# Fitting a nanobody to the ribonuclease P protein

A surface rich in lysine and arginine poses a chemical problem: a binder must bury enough area to hold on without stranding charged groups away from water. The target here, the ribonuclease P protein component from Bacteroidota, carried many such residues, and the binder was a nanobody of 114 residues. All structures and binding outcomes below came from computation, and none was measured.

Target sequence: MQLSQRFRKNERLCSRYLIEKLFKEGSSFLVFPIRVTYFQIEGREIARLKSPLQVMFSVSKKRFKKSVQRNRIKRLMRECWRINKSPLTEKINKHEKHIIISLVFIGESIPDFALLNTKIISIIKRLNHLIIGNNTHLPNEK

Starting nanobody: QVQLVESGGGLVQAGGSLRLSCAASGSPIRLQDIGWYRQAPGKQRELVAAIEFDGELAYADSVKGRFTLSRDNAKNTVYLQMNSLKPEDTAVYYCNVLGYRDYWGQGTQVTVSS

This is the structural model for those sequences.
């Protein structure tokens, strides 16, 4: 395991204040079966972050009533995130950005690793595109 | 969470054209992967065209060259331009986030007469 692929405690979004801010002010999109909400932290609020990027993982209790199932899915999402996050974390650090993210699984069944990994890769590519912002207004996009 | 409403359907002669609209509210359309689907009576709903958040487009073989997707981020809307319409294009058309099956709008009816 490369050191850049570790997922450490300070990368977990746990602050009640920041979580509330994320869902109140963040932007969201869906890469089914994962709903993503993200928000760029700026100004004085940066001091609230223990890492330039913090992520929380969640699973709908409505669809998975057993905590063992929910914990399994969270663990899968976290592992897929851990092994694929480096391109995003590198760009965030290079451009001195500070981002909070929520990944919520809303699928109907426990996904296999390969499918979930593909979806997490897609999410990371999208976040990298959206957060850095150099293609937010593509020349031919109207 | 994004909400999507379809419009622009109607009755048209074979060979004609229609432009469908997928208007988004609650979240910017530019963040979403959007697909147009259609469902003819007695058939399963099928994906006919998709536009990804980065502008990448995909079309079903049955509509390639005749249907064109576009997106207007200022109006928060995705359009499906349907040209050279055939009777087999008759269906209720829906837009949705790609792969999301828990919700469908009312759709918009397209009827192509011969």
């Amino acid at each position: 395991m490369q050191l850049s692929q570790r997922f450490r405690k300070n990368e977990r979004l746990c602050s009640r204040y920041l979580i509330e801010k994320l869902f109140k002010e963040g932007s969201s999109f869906l890469v089914f079966p994962i709903r993503v909400t993200y928000f760029q932290i700026e100004g004085r609020e940066i001091a609230r972050l223990k890492s330039p990027l913090q992520v929380m993982f969640s699973v709908s209790k409505k669809r998975f009533k057993k905590s063992v199932q929910r914990n399994r899915i969270k663990r899968l999402m976290r592992e897929c995130w851990r092994i694929n996050k480096s391109p995003l974390t590198e760009k965030i650090n290079k451009h001195e950005k500070h981002i909070i993210i929520s990944l919520v699984f809303i699928g109907e069944s426990i996904p296999d690793f390969a499918l979930l990994n593909t979806k997490i890769i897609s999410i990371i590519k999208r976040l990298n595109h959206l957060i850095i912002g150099n293609n937010t207004h593509l020349p031919n996009e109207k | 969470q994004v909400q999507l409403v379809e419009s622009g359907g109607g009755l048209v002669q074979a060979g004609g054209s229609l432009r469908l609209s997928c208007a988004a509210s609650g979240s910017p359309i530019r963040l979403q992967d959007i697909g147009w689907y259609r469902q003819a009576p007695g058939k399963q709903r099928e994906l006919v065209a998709a536009i990804e958040f980065d502008g990448e487009l995909a079309y079903a073989d049955s509509v390639k060259g005749r249907f064109t997707l576009s997106r207007d981020n200022a109006k928060n809307t995705v359009y499906l331009q349907m040209n050279s319409l055939k009777p087999e294009d008759t269906a209720v058309y829906y837009c949705n986030v790609l792969g999301y099956r828990d919700y469908w709008g009312q759709g918009t009816q397209v009827t192509v007469s011969s």

Residues were numbered sequentially along each chain, without an antibody numbering scheme. Each variant was made from, and compared with, the best design so far, called the reference. The first reference was the starting nanobody, which had no reliably modelled position on the target.

## Q32A+L98S

These replacements shortened binder Q32 in CDR1 and L98 in CDR3, two of the three binding loops. Neither residue had assignable contacts. The pair made for a worse predicted binder and was discarded. The variant also lacked a dependable placement, so contacts offered no explanation.

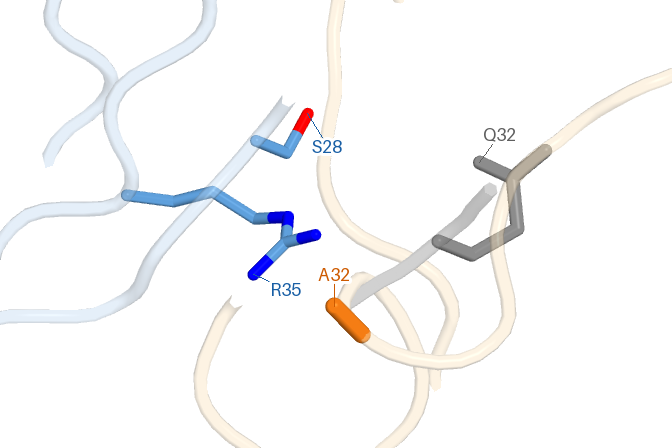
Q32A near target S28 and R35, with the old binder laid onto the new pose; in close-ups the old side chain is gray, the new one orange and target residues blue. In every panel, a dashed line is a polar contact in that particular model; only those that persist from model to model count as bonds in the text.

## V97P

Binder V97, at the start of CDR3, likewise had no known partner. With proline there, predicted affinity rose, and the variant became the reference. A credible complex emerged in which P97 only grazed target L30. So light a contact suggested an indirect effect, perhaps the proline ring restricting the loop's backbone to a useful shape.

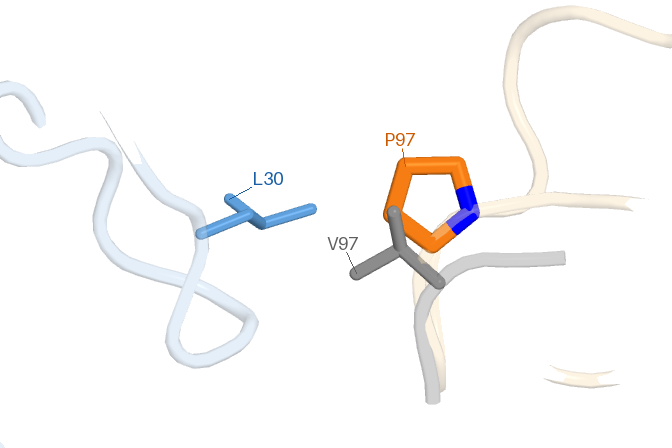
V97P beside target L30.

## D33N+F53Y

Binder D33 in CDR1 formed a salt bridge with target R126, and F53 in CDR2 lay against target R126 and H129. After both replacements, computed affinity was far lower, and the reference stood. The complex was no longer well defined. Either the lost charge or the added ring hydroxyl could have disturbed binding to this target helix.

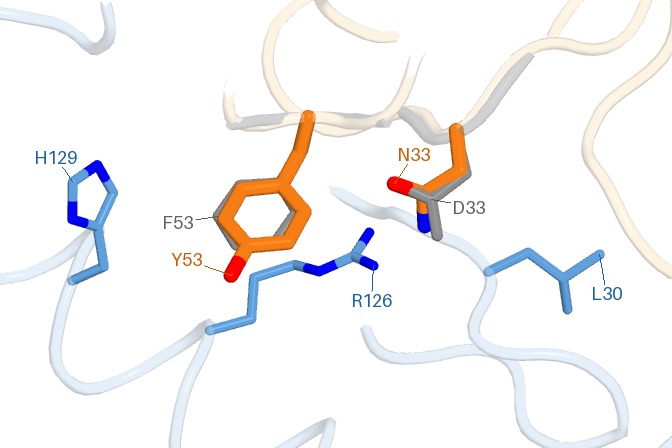
D33N+F53Y laid onto the earlier pose, with target L30, R126 and H129.

## D54N

Binder D54 in CDR2 only brushed target P139. With asparagine there, the binder was expected to hold about as well as before, and the reference was retained. N54 had no lasting contact, while binder Q1 traded a backbone hydrogen bond to target S28 for packing on target R35. An acid without a charged partner apparently contributed little in this arrangement.

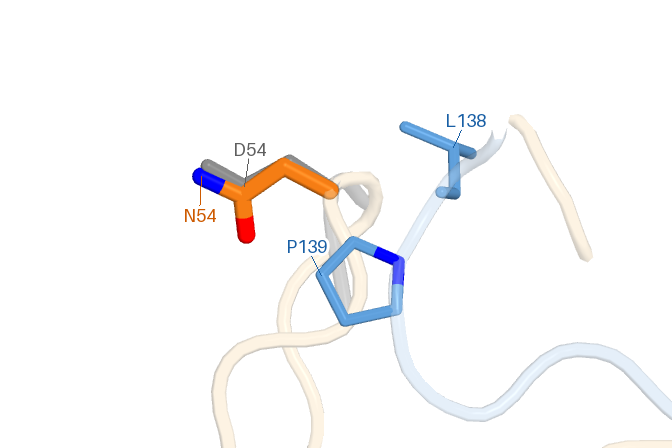
D54N near target L138 and P139.

## L98R+G99L

In CDR3, binder L98 lightly touched target L30 and F32, and G99 just reached the same F32. The predicted outlook for this pair was strongly negative, and it was dropped. No trustworthy placement remained. Arginine may have suited these nonpolar neighbours poorly, or leucine may have blocked a bend that glycine allowed.

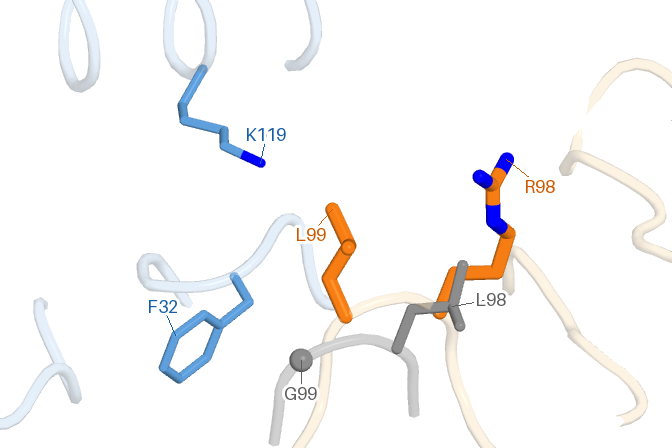
L98R+G99L with target F32 and K119.

## Y100R+D102E

Further along CDR3, binder Y100 rested on target L30 and I106, while D102 paired with target R63 and lay near the like-charged target E108. The replacements gave a worse predicted binder with an uncertain position, and neither was kept. Possible causes were a charge substituted for a packing ring and an acid lengthened beyond its best reach.

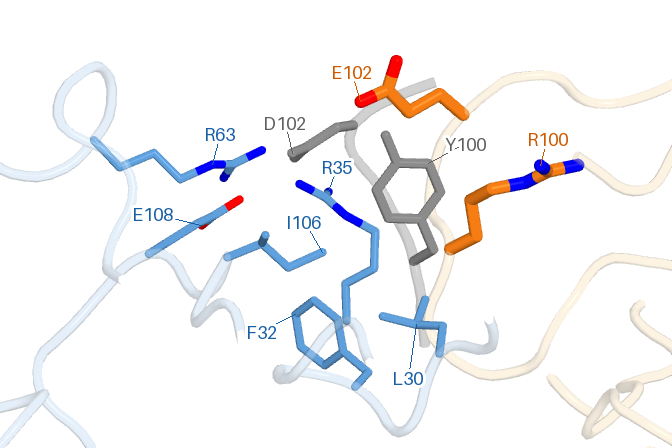
Y100R+D102E among target L30, F32, R35, R63, I106 and E108.

## R30M+E56N

Binder R30 in CDR1 leaned on target L138, whereas E56 in CDR2 had no persistent partner. The variant's predicted affinity climbed far above the reference, which it replaced.

M30 packed against target H129, and N56 remained free. Binder L31 gained packing on target Y38 and R126, and binder V2 a backbone hydrogen bond to target S28. Binder Q32 lost its contacts with target S28 and F29, and D102 no longer lay close to target E108. Uncharged methionine plausibly let CDR1 settle against the basic helix, although its effect was not separated from that of E56N.

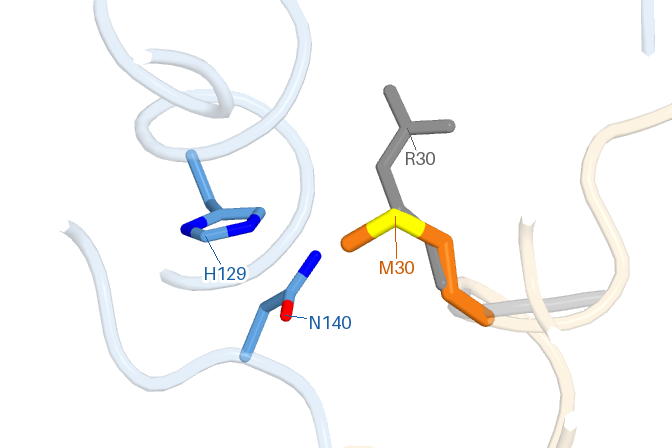
R30M with target H129 and N140, the old binder laid onto the new pose.

## M30R+Y100P

Binder M30 now lay on target H129, and Y100 still covered target L30 and I106. After the change to arginine and proline, modelled affinity was much lower, and the reference stayed. The docking became unreliable. Arginine had been compatible with a defined complex earlier, which cast suspicion on the loss of the tyrosine ring, though both replacements may have contributed.

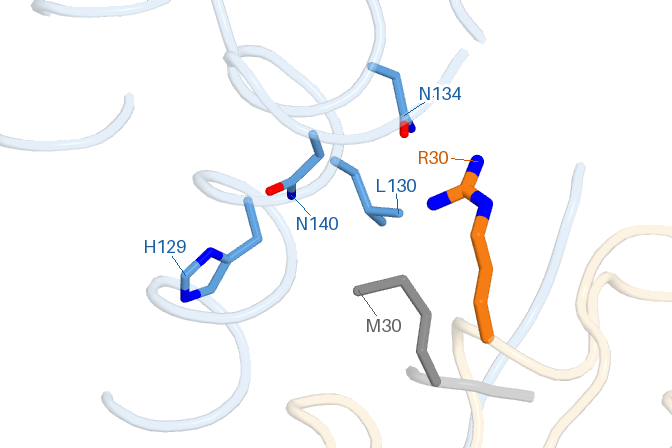
M30R with target H129, L130, N134 and N140.

## P28T+F53I

Binder P28 in CDR1 made glancing contact with target Y38, while F53 spanned target K125, R126 and H129. With both replaced, the binder was predicted to bind far less avidly and was set aside. Its position could not be established. Threonine may have loosened CDR1, and branched isoleucine may have fitted poorly where a flat ring had lain.

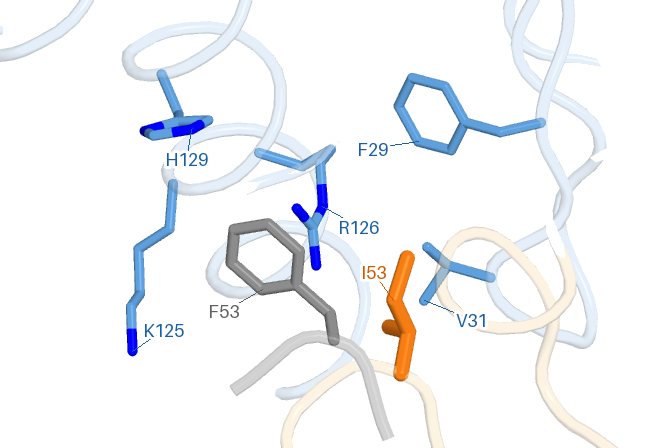
F53I with target F29, V31, K125, R126 and H129.

## P28L+G99N

Binder P28 and G99 touched the target only faintly, at Y38 and F32 respectively. The computed outlook was nevertheless strongly negative, and the pair was rejected. No convincing complex was obtained. Such sparse contacts hardly explained the loss, but proline and glycine have unusual backbone preferences, and either could have been shaping its loop.

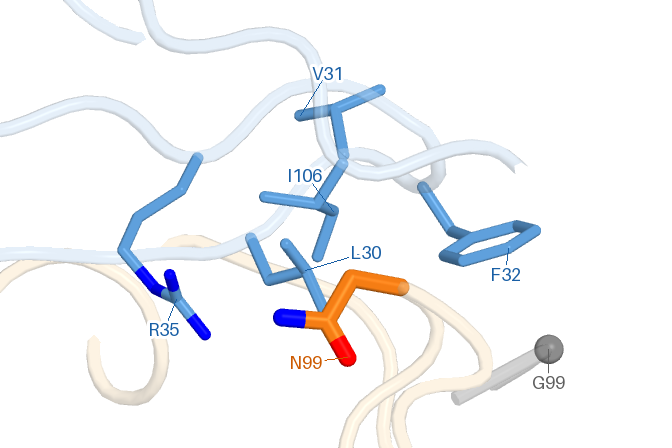
G99N laid onto the earlier pose, with target L30, V31, F32, R35 and I106.

## D33N+D102Q

Binder D33 and D102 formed salt bridges with target R126 and R63, respectively. Exchanging both acids for amides made for a far worse predicted binder, without a dependable placement, so the reference was unchanged. Amides can hydrogen-bond to arginine but cannot balance its charge, a likely cause of the loss.

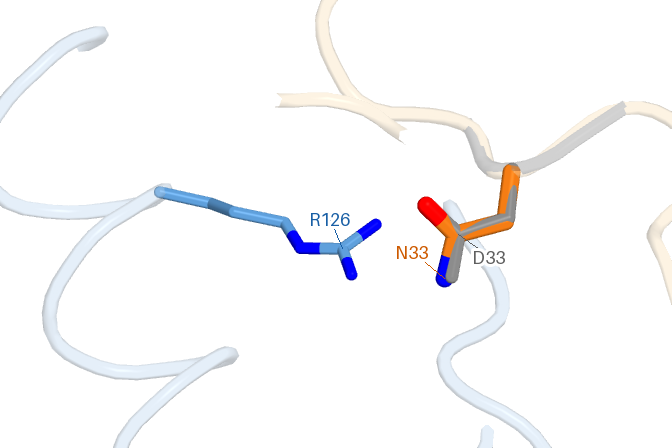
D33N laid onto the earlier pose, with target R126.

## Y100K

Here binder Y100, which packed on target L30 and I106, was replaced alone. Predicted affinity sank far below the reference, and tyrosine was retained. The variant had no well-defined position. Flexible, charged lysine probably could not cover two aliphatic side chains as the ring had, consistent with the paired variants carrying arginine or proline there.

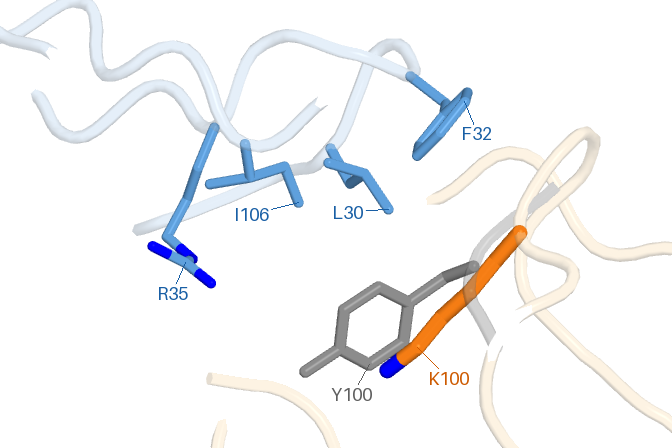
Y100K with target L30, F32, R35 and I106.

## D102G

This replacement removed the side chain of binder D102, the partner of target R63. Afterwards, computed affinity was lower, and the aspartate was kept. The complex remained defined, but G102 made no stable contact, and new packing of binder Y100 on target F32 did not compensate. The salt bridge thus appeared helpful, though not indispensable for docking.

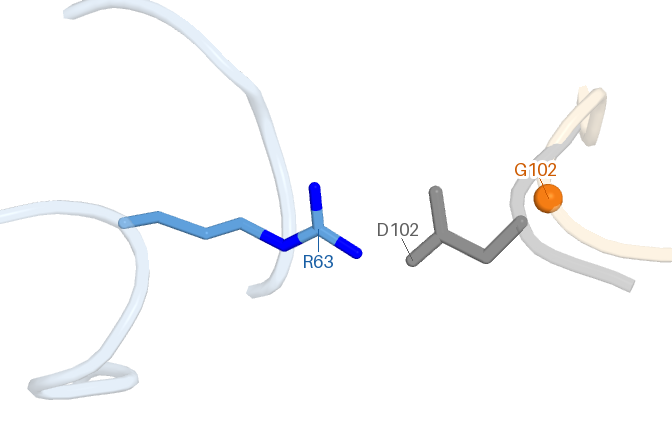
D102G opposite target R63.

## S27L+D33E

In CDR1, binder S27 hydrogen-bonded to the backbone of target S28, and D33 paired with target R126. With leucine and glutamate, the binder was expected to bind much less avidly, and the variant was abandoned. Its docking was uncertain. Leucine lacked serine's hydroxyl, and glutamate carried the charge one carbon further out; either could have spoiled a closely spaced polar contact.

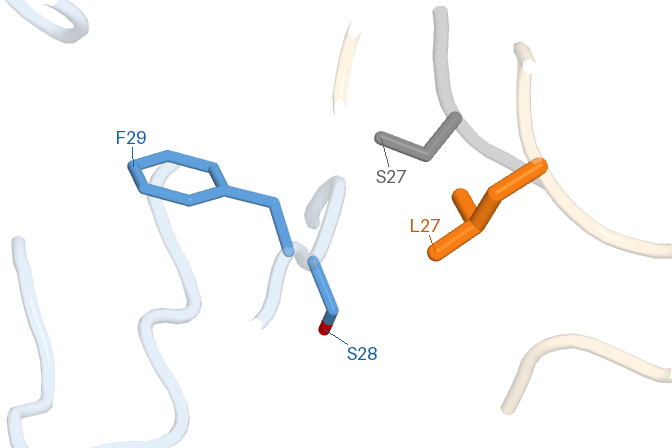
S27L beside target S28 and F29.

## Q32Y+F53D

Binder Q32 packed on target L30 and hydrogen-bonded to its backbone, while F53 lay across target K125, R126 and H129. The predicted outlook was again strongly negative, with no credible placement, and neither replacement was adopted. Tyrosine may have broken the hydrogen bond, and aspartate, although complementary in charge to the helix, offered little packing surface.

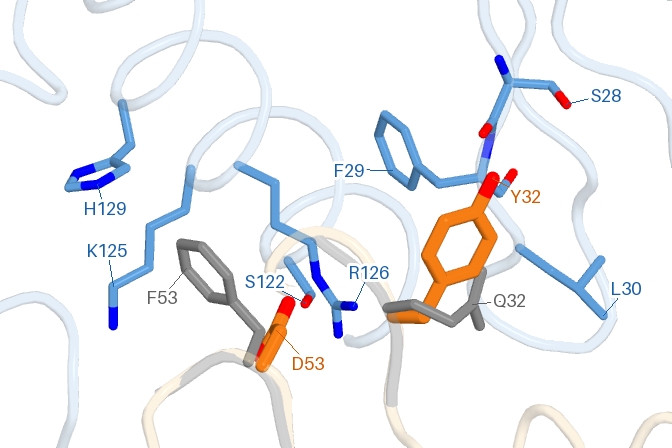
Q32Y+F53D laid onto the earlier pose, with target S28, F29, L30, K125, R126 and H129.

## F53T

Binder F53, packed on target K125, R126 and H129, was now changed alone. Threonine made for a far worse predicted binder, and the reference held. The complex lost definition. A broad nonpolar ring probably suited the histidine and the hydrocarbon stems of lysine and arginine. Even tyrosine had fared badly here, although only in company with D33N.

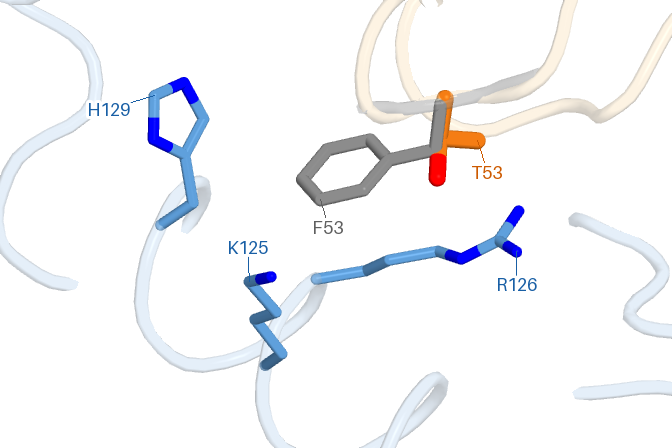
F53T laid onto the earlier pose, with target K125, R126 and H129.

## L31Y+E52D

Binder L31 in CDR1 packed on target F29, Y38 and R126, with a backbone hydrogen bond to that arginine. Binder E52 in CDR2 had no regular partner. The variant's predicted affinity rose, and it became the reference.

The binder shifted on the target. Y31 kept the contacts with target F29 and R126, left Y38, packed on H129 and L130, and hydrogen-bonded to H129. Binder S27 and Q32 gained packing on target S27 and F29, respectively. Tyrosine's greater reach and hydroxyl offered a plausible explanation, but D52, though still without a partner, could have contributed indirectly.

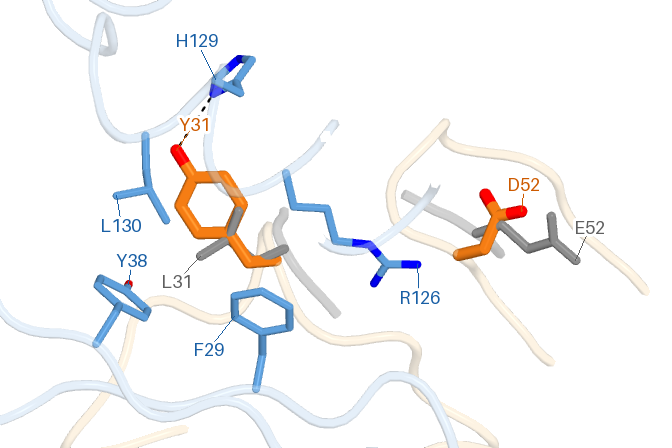
L31Y+E52D with target F29, Y38, R126, H129 and L130.

## D54N+Y103Q

Binder D54 by now formed a salt bridge with target K125, while Y103 in CDR3 had no steady partner. After both replacements, modelled affinity was far lower, and the variant was discarded. No reliable placement survived. D54N had been neutral earlier but now removed an ion pair, suggesting that its cost depended on the binder's position. An effect of Y103Q on the loop could not be excluded.

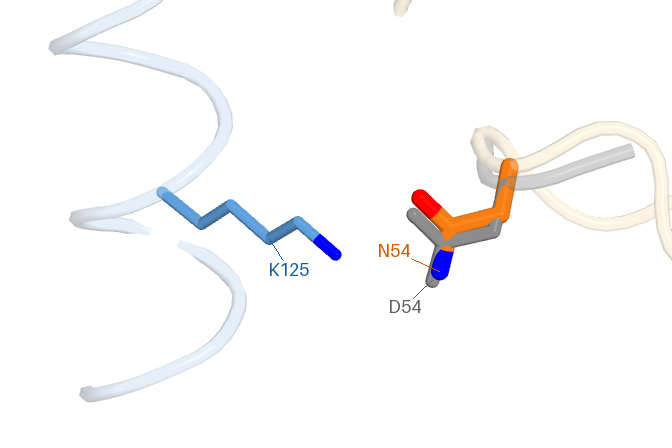
D54N laid onto the earlier pose, with target K125.

## The resulting design

The best design carried R30M+L31Y+E52D+E56N+V97P. It had a confidently modelled interface and was predicted to bind far better than the starting nanobody.

Final sequence: QVQLVESGGGLVQAGGSLRLSCAASGSPIMYQDIGWYRQAPGKQRELVAAIDFDGNLAYADSVKGRFTLSRDNAKNTVYLQMNSLKPEDTAVYYCNPLGYRDYWGQGTQVTVSS

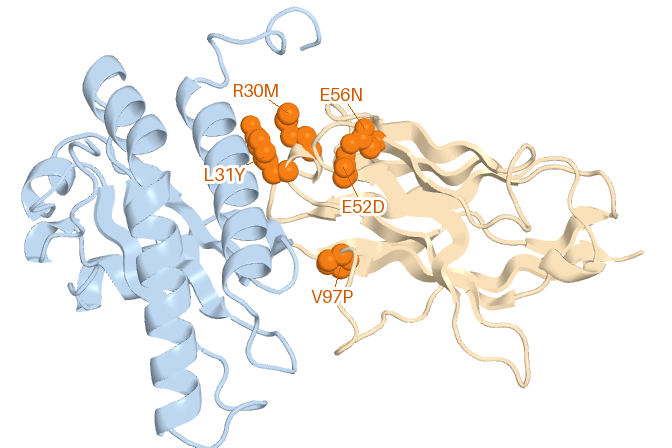
The final complex, with the target pale blue, the binder pale orange and side chains differing from the start as orange spheres.

## What the target wanted

Along the target helix bearing K125, R126, H129 and L130, the predictions favored broad packing side chains flanked by acids. Binder Y31, F53 and M30 supplied the packing, while D33 and D54 paired with target R126 and K125. Of these positions, only 53 was tested alone while making its final contacts.

On the target strand from S27 to L30, the models favored hydrogen bonds involving the backbone, supplied by binder Q1, V2, S27 and Q32. Target L30 and I106 called for an aromatic ring at binder position 100, with P97 packing on L30 and perhaps shaping CDR3. An aspartate at binder position 102 was favored for target R63, despite the nearby target E108.

The predictions argued against a small polar residue at binder position 53, a positive charge at 100 and removal of the acids that met basic partners. They also suggested caution with binder P28 and G99, which barely met the target yet were replaced only in variants with large predicted losses.